# An antibody Fv against a gene transfer agent-like protein

The starting design is an antibody Fv that sets three of its binding loops against the strands, and a neighbouring helix, of a gene transfer agent-like protein from Hyphomicrobiales. The target sequence may be just one domain of that protein. All structures and outcomes here are computed predictions, not laboratory measurements.

Target: MADTALAVIKAAIKALKEAPAVAALVSERVFADVPQREEFPYIVVSVQSEPFAANDFSGQTHQLRIQAFSRKPGSKEALQIRKAAVELLDRNEAVLVLEEGDLIKCEYSGLSDAFIEDDGKTWQSVCELKVVVI

Starting design: VH: QVQLVQSGAEVKKPGASVKVSCKASGYTFTDRYIHWVRQAPGQGLEWMGYIRPKNGDTKYAQNFQDRVTMTRDTSISTAYMELSRLRSDDTAVYYCARSKGKKFPFAFDYWGQGTTVTVSS VL: DIVMSQSPSSLSASVGDRVTITCKSSQSIYLELFELDSLAWYQQKPGKSPKLLIYWADRRESGVPDRFSGSGSGTDFTLTISSLQPEDFATYYCQQYYDDHTFGQGTKLEIK

Predicted complex (target, then binder):
Amino acid sequence: MADTALAVIKAAIKALKEAPAVAALVSERVFADVPQREEFPYIVVSVQSEPFAANDFSGQTHQLRIQAFSRKPGSKEALQIRKAAVELLDRNEAVLVLEEGDLIKCEYSGLSDAFIEDDGKTWQSVCELKVVVI
Amino acid sequence: QVQLVQSGAEVKKPGASVKVSCKASGYTFTDRYIHWVRQAPGQGLEWMGYIRPKNGDTKYAQNFQDRVTMTRDTSISTAYMELSRLRSDDTAVYYCARSKGKKFPFAFDYWGQGTTVTVSS
Amino acid sequence: DIVMSQSPSSLSASVGDRVTITCKSSQSIYLELFELDSLAWYQQKPGKSPKLLIYWADRRESGVPDRFSGSGSGTDFTLTISSLQPEDFATYYCQQYYDDHTFGQGTKLEIK
């Protein structure tokens, strides 16, 4: 059984970069790993994956995590980015074109807080989507 | 663009066999299951089985289990369905179809044009 | 075997009408692991191959007009055409893919 975590990350980054509503907010600044010296705002995409198997099916459930980072005062920009990402991805499986695996489901799993980081300057927002791949 | 092109019409006598081909183009042939479905004149759709071109695995509908053979040739991106010991009630249009899933055969998104097989004395 | 029963067998309607076609399975076709129903709808015009309209019960295939919608769960499913167009006169089939791949017997939609 193939590990589809990278396929999901790549597809999510591509979808977010290509969506006009997201690009208007972060330009091309959508990354898979923690950036070192980046202009704000930006998005970081990550997954946590769990395998599953049932009779005729095996695959992975991915918790796709979208983090938005902003240096504008207050939470507004970070929340705008989160809203645009959720509107693009929630129940919109067609937008995630996987290199490997069959995408079964992509749905918003819950809201997170927007909060200021320990540097006192950076606002972060988080959303998570459940992505089922076989 | 995805296309499935089937071999031409066949006229057969009872007891004979027929082999219908289905040539795929516009996608990687080994990525998707190929199904066979038939439709008798004035009747509905009847699923006959599938082949997975990647490895040759097949599954046949129970009614066809002892008479149908599905094969493929990956070098020319072609699937085949052979139905033996033909009867007059095997007269139908035979379709090949591609399923959407790569690892699970669900929903048929592209269909061949159909091959008319007539079985008559 | 999972038997798919469509209703009605035929119906007549006018351009602009709202049309519903039902499909009932002999057992549940709901895949609990995915929380999805294993059902597709196809349109077939005379002399033509079937065309996929709906899969996973309510997902519209690319290029299918939004007047086509699917609903239902478990054993009871419905295809709805919200405002009938001249090109929609055809035969419609449901299909399950929970276990094998059985089709309903078809519903013929005719111009009134």

Residues are numbered sequentially along each chain, not by an antibody scheme.

In CDR-L1, light-chain Phe34 lies on a hydrophobic patch made of target Phe52, Phe57, Ile104, Val132 and Ile134, with light-chain Leu31, Leu33 and Leu36 packing alongside. In CDR-L2, light-chain Arg59 forms a salt bridge with Glu93 on the target helix. In CDR-H3, heavy-chain Lys102 and Lys103 make backbone hydrogen bonds to target Asp102, while heavy-chain Phe104 rests against target Phe57 and Ile134.

## The hydrophobic patch

What happens with isoleucine in place of light-chain Phe34 and proline in place of light-chain Glu35? Computed binding goes down. Phe34 covers the patch and makes a backbone hydrogen bond to target Lys105, which also pairs with Glu35. The variant has no reliable pose, but isoleucine probably covers less surface, while proline removes the charge and constrains the loop.

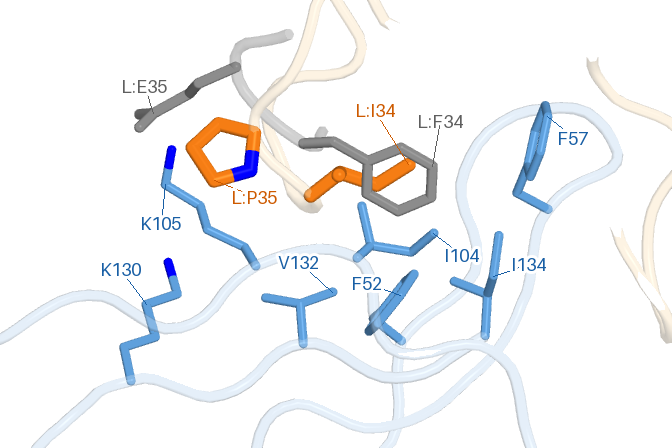
Isoleucine in place of light-chain Phe34 and proline in place of light-chain Glu35 are shown near target Phe52, Phe57 and Lys105, with old side chains gray, new ones orange and target residues blue. Only one of the repeated predictions is pictured each time, with dashes for its possible hydrogen bonds; the text follows the consensus of the predictions, so the two can differ.

How does the design fare with isoleucine in place of heavy-chain Lys102 and tyrosine in place of light-chain Phe34? The predicted effect is negative. Lys102 lies against target Asp102, where a positive charge seems more suitable than a branched hydrocarbon. Tyrosine keeps the ring of Phe34 but brings a hydroxyl to a nonpolar surface. The new contacts are uncertain, and either substitution could be responsible.

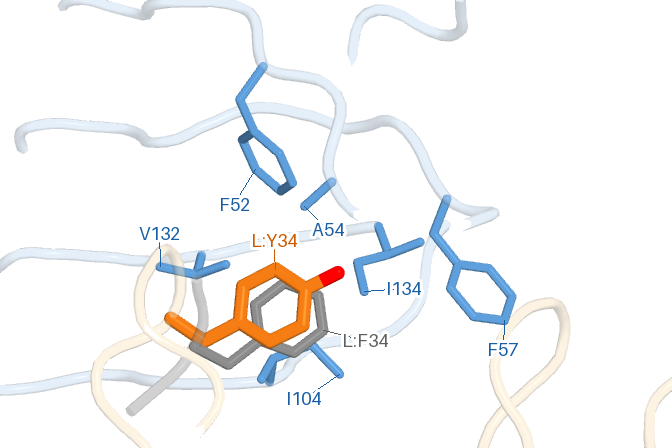
Tyrosine in place of light-chain Phe34 is shown with target Phe52, Phe57, Ile104 and Val132.

## CDR-L2 and the target helix

What follows from aspartate in place of heavy-chain Lys102, tyrosine in place of heavy-chain Phe104 and leucine in place of light-chain Arg59? This step is predicted to destabilize the complex. No dependable structure emerges, but each substitution has a plausible cost. Aspartate could repel target Asp102, tyrosine adds polarity near target Phe57 and Ile134, and leucine cannot form the salt bridge to target Glu93.

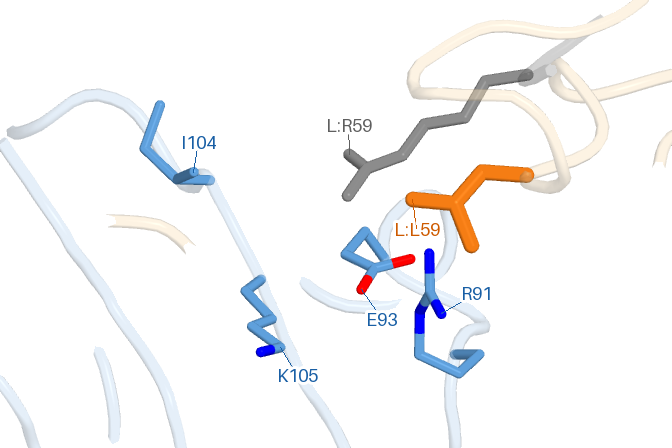
Leucine in place of light-chain Arg59 is shown with target Arg91, Glu93 and Ile104.

What about valine in place of light-chain Leu36 and serine in place of light-chain Arg59? The modelled interaction gets weaker. Leu36 sits against target Ile104 and Lys105, and Arg59 reaches both target Glu93 and the backbone of Ile104. Both replacements are shorter and may fall short of these partners, though their placement is unresolved.

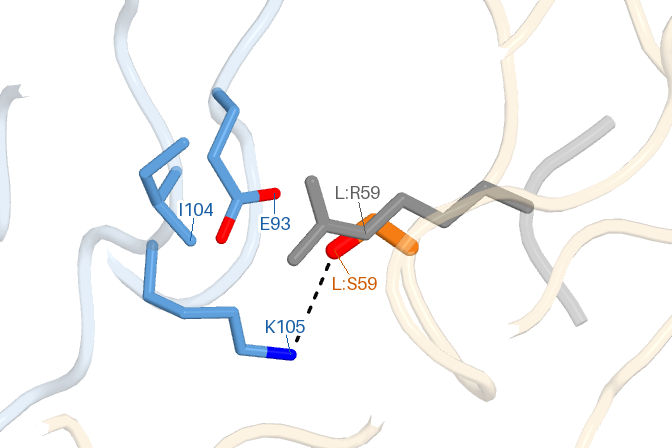
Serine in place of light-chain Arg59 appears beside target Glu93, Ile104 and Lys105.

How do lysine in place of light-chain Leu36 and histidine in place of light-chain Arg59 compare with the running best? They are expected to hurt. Lysine would bring a like charge toward target Lys105, and histidine, shorter than arginine and mostly neutral, is a poorer partner for target Glu93. Without a trustworthy pose, both explanations remain inferences.

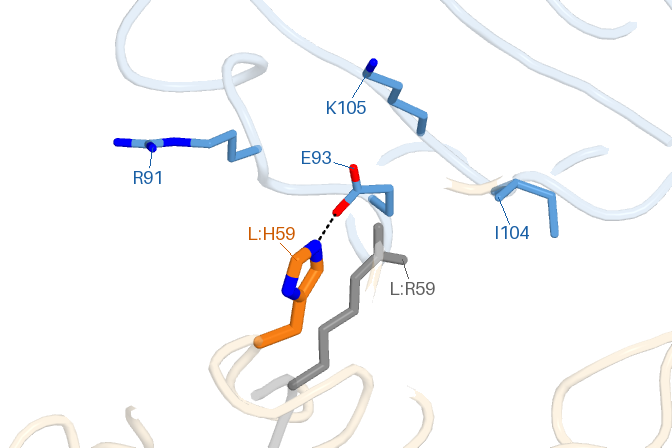
Histidine in place of light-chain Arg59 is drawn with target Arg91, Glu93 and Lys105.

## CDR-L1 and CDR-H3 across the strands

What is the effect of histidine in place of light-chain Leu31 and arginine in place of light-chain Phe34? Computed binding goes down sharply. Both original residues touch target Phe57, and Phe34 extends over the rest of the patch. The variant cannot be placed with confidence, but burying polar and charged groups on that surface is likely to be costly.

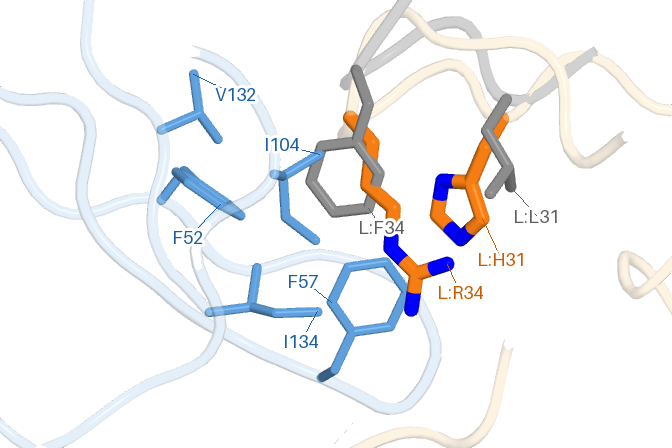
Arginine in place of light-chain Phe34 and histidine in place of light-chain Leu31 are shown with target Phe52, Phe57 and Ile104.

What comes of asparagine in place of heavy-chain Gly101, arginine in place of heavy-chain Lys102 and leucine in place of light-chain Arg59? Together they have a negative predicted effect. Gly101 only grazes target Asp102, but its flexibility may help Lys102 make the neighbouring backbone hydrogen bond. Arginine preserves that lysine's charge, whereas leucine gives up the pairing with target Glu93. The new arrangement is too uncertain to separate these effects.

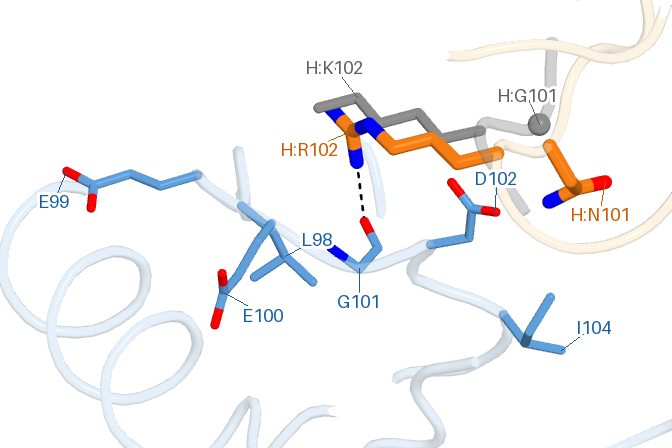
Arginine in place of heavy-chain Lys102 and asparagine in place of heavy-chain Gly101 appear beside target Leu98 through Asp102.

Where does the design stand with valine in place of Leu33, methionine in place of Phe34 and isoleucine in place of Arg59, all light-chain substitutions? The modelled interaction weakens, leaving the starting design as the running best. Leu33 touches target Phe52 beside the ring of Phe34. No clear pose is available for the variant, but losing that flat ring or the salt bridge to target Glu93 could explain the result.

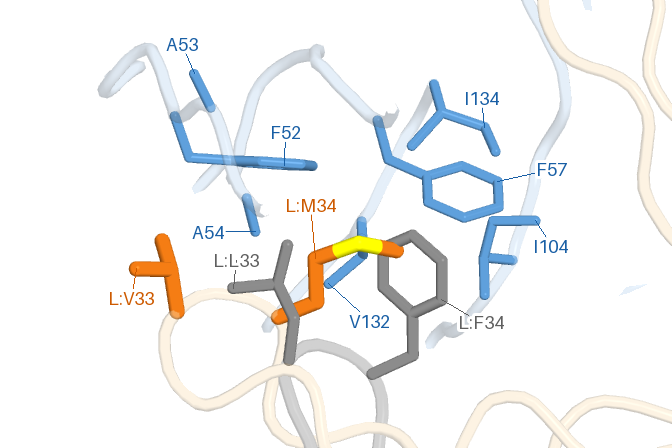
Methionine in place of light-chain Phe34 and valine in place of light-chain Leu33 are drawn with target Phe52, Ala54 and Phe57.

What happens with arginine in place of heavy-chain Lys102 and valine in place of light-chain Leu33? Computed binding goes up, and this variant becomes the running best. Arginine keeps the backbone hydrogen bond to target Asp102, shifts its packing to target Glu100 and hydrogen-bonds to the backbone of target Gly101. Its guanidinium group is well suited to exposed loop carbonyls. Valine retains target Phe52 and adds Ala54 and Phe57, although heavy-chain Phe104 loses touch with target Ile134.

Neither substitution can take the credit alone. Each appears earlier in a weaker variant, which suggests that its companions there account for the loss.

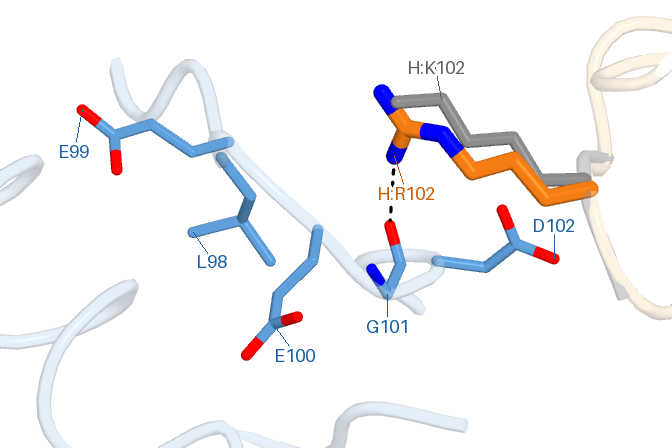
Arginine in place of heavy-chain Lys102 is shown with target Glu100, Gly101 and Asp102.

How does this design respond to tyrosine in place of light-chain Phe34 and glutamine in place of light-chain Arg59? The predicted effect is strongly negative. The variant's contacts are unsettled, but tyrosine again may push a hydroxyl into the hydrophobic patch. Glutamine can donate hydrogen bonds, yet it lacks the charge that Arg59 offers target Glu93.

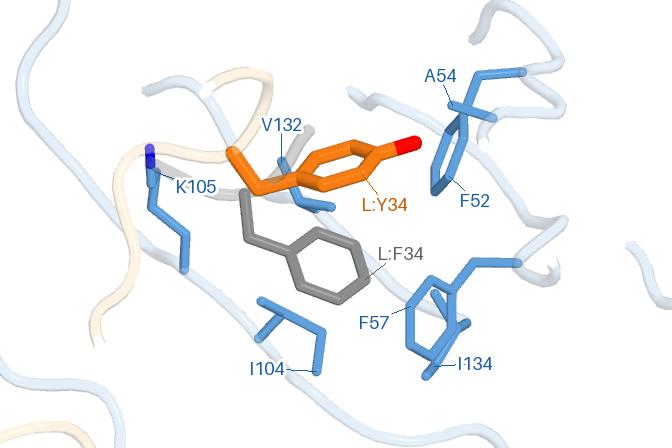
Tyrosine in place of light-chain Phe34 is laid onto the earlier design's pose, near target Phe52, Phe57 and Ile104.

What about arginine in place of heavy-chain Gly101, tryptophan in place of heavy-chain Phe104 and leucine in place of light-chain Glu35? This step is expected to hurt badly. Gly101 sits close to target Asp102 and Phe104 rests on target Phe57, so larger side chains may crowd the loop. Leucine also forfeits the salt bridge to target Lys105. There is no firm structure against which to check the crowding.

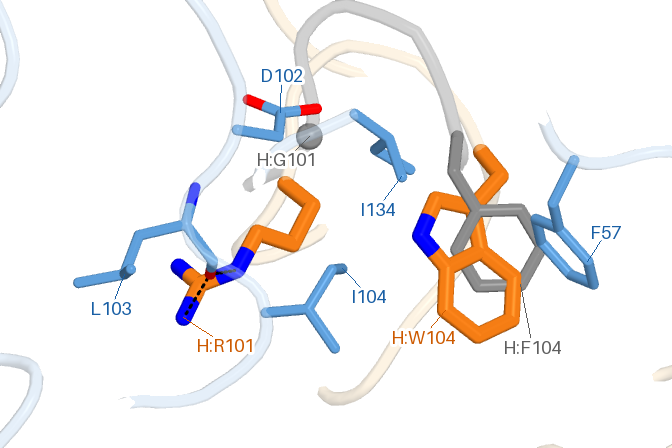
Tryptophan in place of heavy-chain Phe104 and arginine in place of heavy-chain Gly101 appear with target Phe57, Asp102 and Ile104.

What follows from threonine in place of heavy-chain Arg102, glutamate in place of light-chain Val33 and histidine in place of light-chain Phe34? The modelled interaction gets much weaker. Although the resulting geometry is unclear, threonine probably cannot reach the target loop as Arg102 does. The light-chain substitutions also put charge and polarity where nonpolar side chains meet target Phe52 and Phe57.

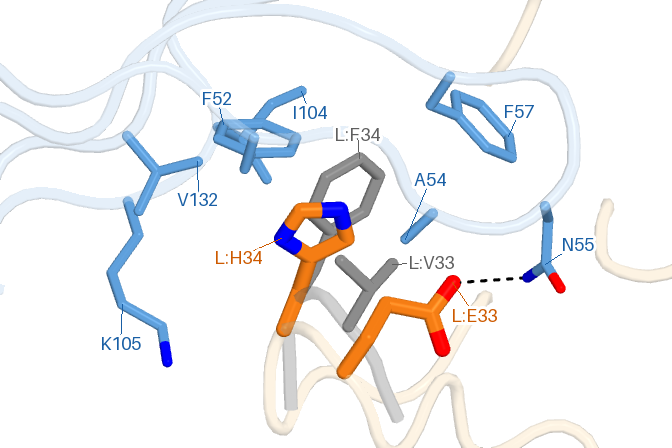
Histidine in place of light-chain Phe34 and glutamate in place of light-chain Val33 are shown with target Phe52, Ala54 and Phe57.

## The binding loops and their flanks

What is the effect of aspartate in place of heavy-chain Ser99, proline in place of heavy-chain Ala107 and alanine in place of light-chain Glu61? The step is predicted to stabilize the complex greatly, and all three substitutions enter the running best. Their own contacts do not explain this: none of the original residues steadily touches the target, and afterward only Ala61 brushes target Ala94.

Elsewhere, heavy-chain Phe104 gains a backbone hydrogen bond to target Asp102 and packing against target Asp102 and Ile104. Light-chain Arg59 loses its hydrogen bond to the target Ile104 backbone. One possibility is that the substitutions flanking CDR-H3 settle it into a better-fitting shape.

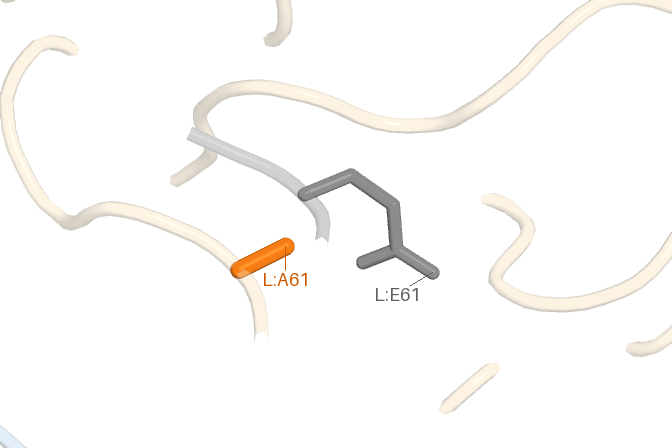
Alanine in place of light-chain Glu61 is shown, with no target residue close enough to draw.

How does the design fare with leucine in place of heavy-chain Lys100, methionine in place of light-chain Val33 and glycine in place of light-chain Asp100? The predicted effect is positive, and all three carry forward into the running best. Val33 by now rests only on target Ala54, as does the methionine, and the other two positions make no lasting contact before or after. The contacts therefore leave the gain unexplained.

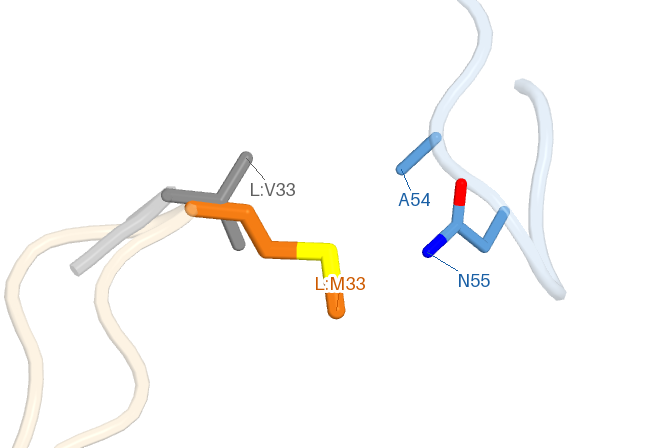
Methionine in place of light-chain Val33 is drawn with target Ala54 and Asn55.

What comes of threonine in place of heavy-chain Arg102, isoleucine in place of light-chain Leu36 and threonine in place of light-chain Arg59? Computed binding goes down steeply, so the running best stands. In that design, Arg102 hydrogen-bonds to the backbone of target Leu98, Glu99 and Gly101. Arg59 forms salt bridges with target Glu93 and Glu107, despite the like charge of nearby target Arg91. The variant's pose is doubtful, but short, neutral threonines are unlikely to sustain either network, and isoleucine may fit differently against target Ile104 and Lys105.

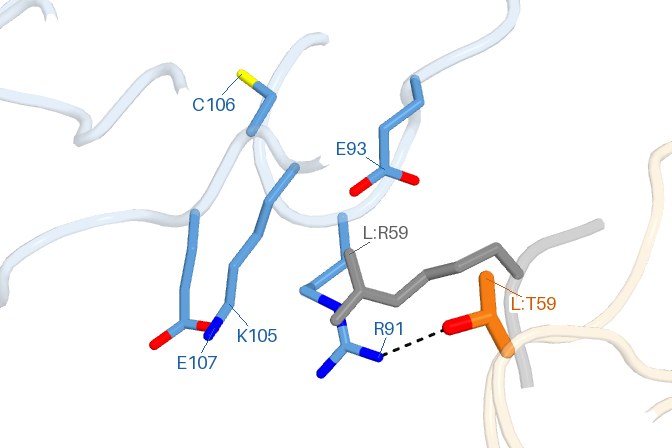
Threonine in place of light-chain Arg59 appears with target Arg91, Glu93 and Glu107.

## The whole interface

The best design overall carries heavy-chain Asp99, Leu100, Arg102 and Pro107, together with light-chain Met33, Ala61 and Gly100. Its predicted binding is far stronger than that of the starting design, and its interface is modelled with confidence.

Final design: VH: QVQLVQSGAEVKKPGASVKVSCKASGYTFTDRYIHWVRQAPGQGLEWMGYIRPKNGDTKYAQNFQDRVTMTRDTSISTAYMELSRLRSDDTAVYYCARDLGRKFPFPFDYWGQGTTVTVSS VL: DIVMSQSPSSLSASVGDRVTITCKSSQSIYLEMFELDSLAWYQQKPGKSPKLLIYWADRRASGVPDRFSGSGSGTDFTLTISSLQPEDFATYYCQQYYDGHTFGQGTKLEIK

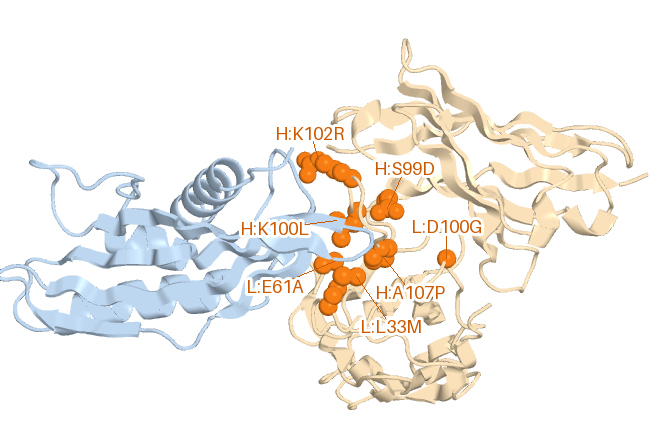
The final complex is shown with the target pale blue, the binder pale orange and the side chains that differ from the start as orange spheres.

## What this target wants from a binder

On the target's hydrophobic strands, the predictions favor phenylalanine at light-chain position 34 and heavy-chain position 104. Light-chain Leu36 and heavy-chain Pro105 and Phe106 add nonpolar packing around them. Light-chain position 33 accommodates valine or methionine beside target Ala54.

On the polar surfaces, the predictions favor arginine at heavy-chain position 102, reaching the target loop backbone, and at light-chain position 59, pairing with target Glu93 and Glu107. The CDR-H3 backbone holds target Asp102, light-chain Trp56 hydrogen-bonds to the target Ile104 backbone, and light-chain Asp58 pairs with target Arg91. Positions flanking the contacts are worth varying, since the largest predicted gain comes from substitutions there.

The predictions argue against polar, charged or non-aromatic replacements for light-chain Phe34, shorter side chains in place of either arginine, and added bulk at heavy-chain Gly101 or Phe104. Every step combines substitutions, so these lessons are firmest where the pattern recurs most: every variant that gives up light-chain Phe34 or Arg59 is predicted to bind more weakly.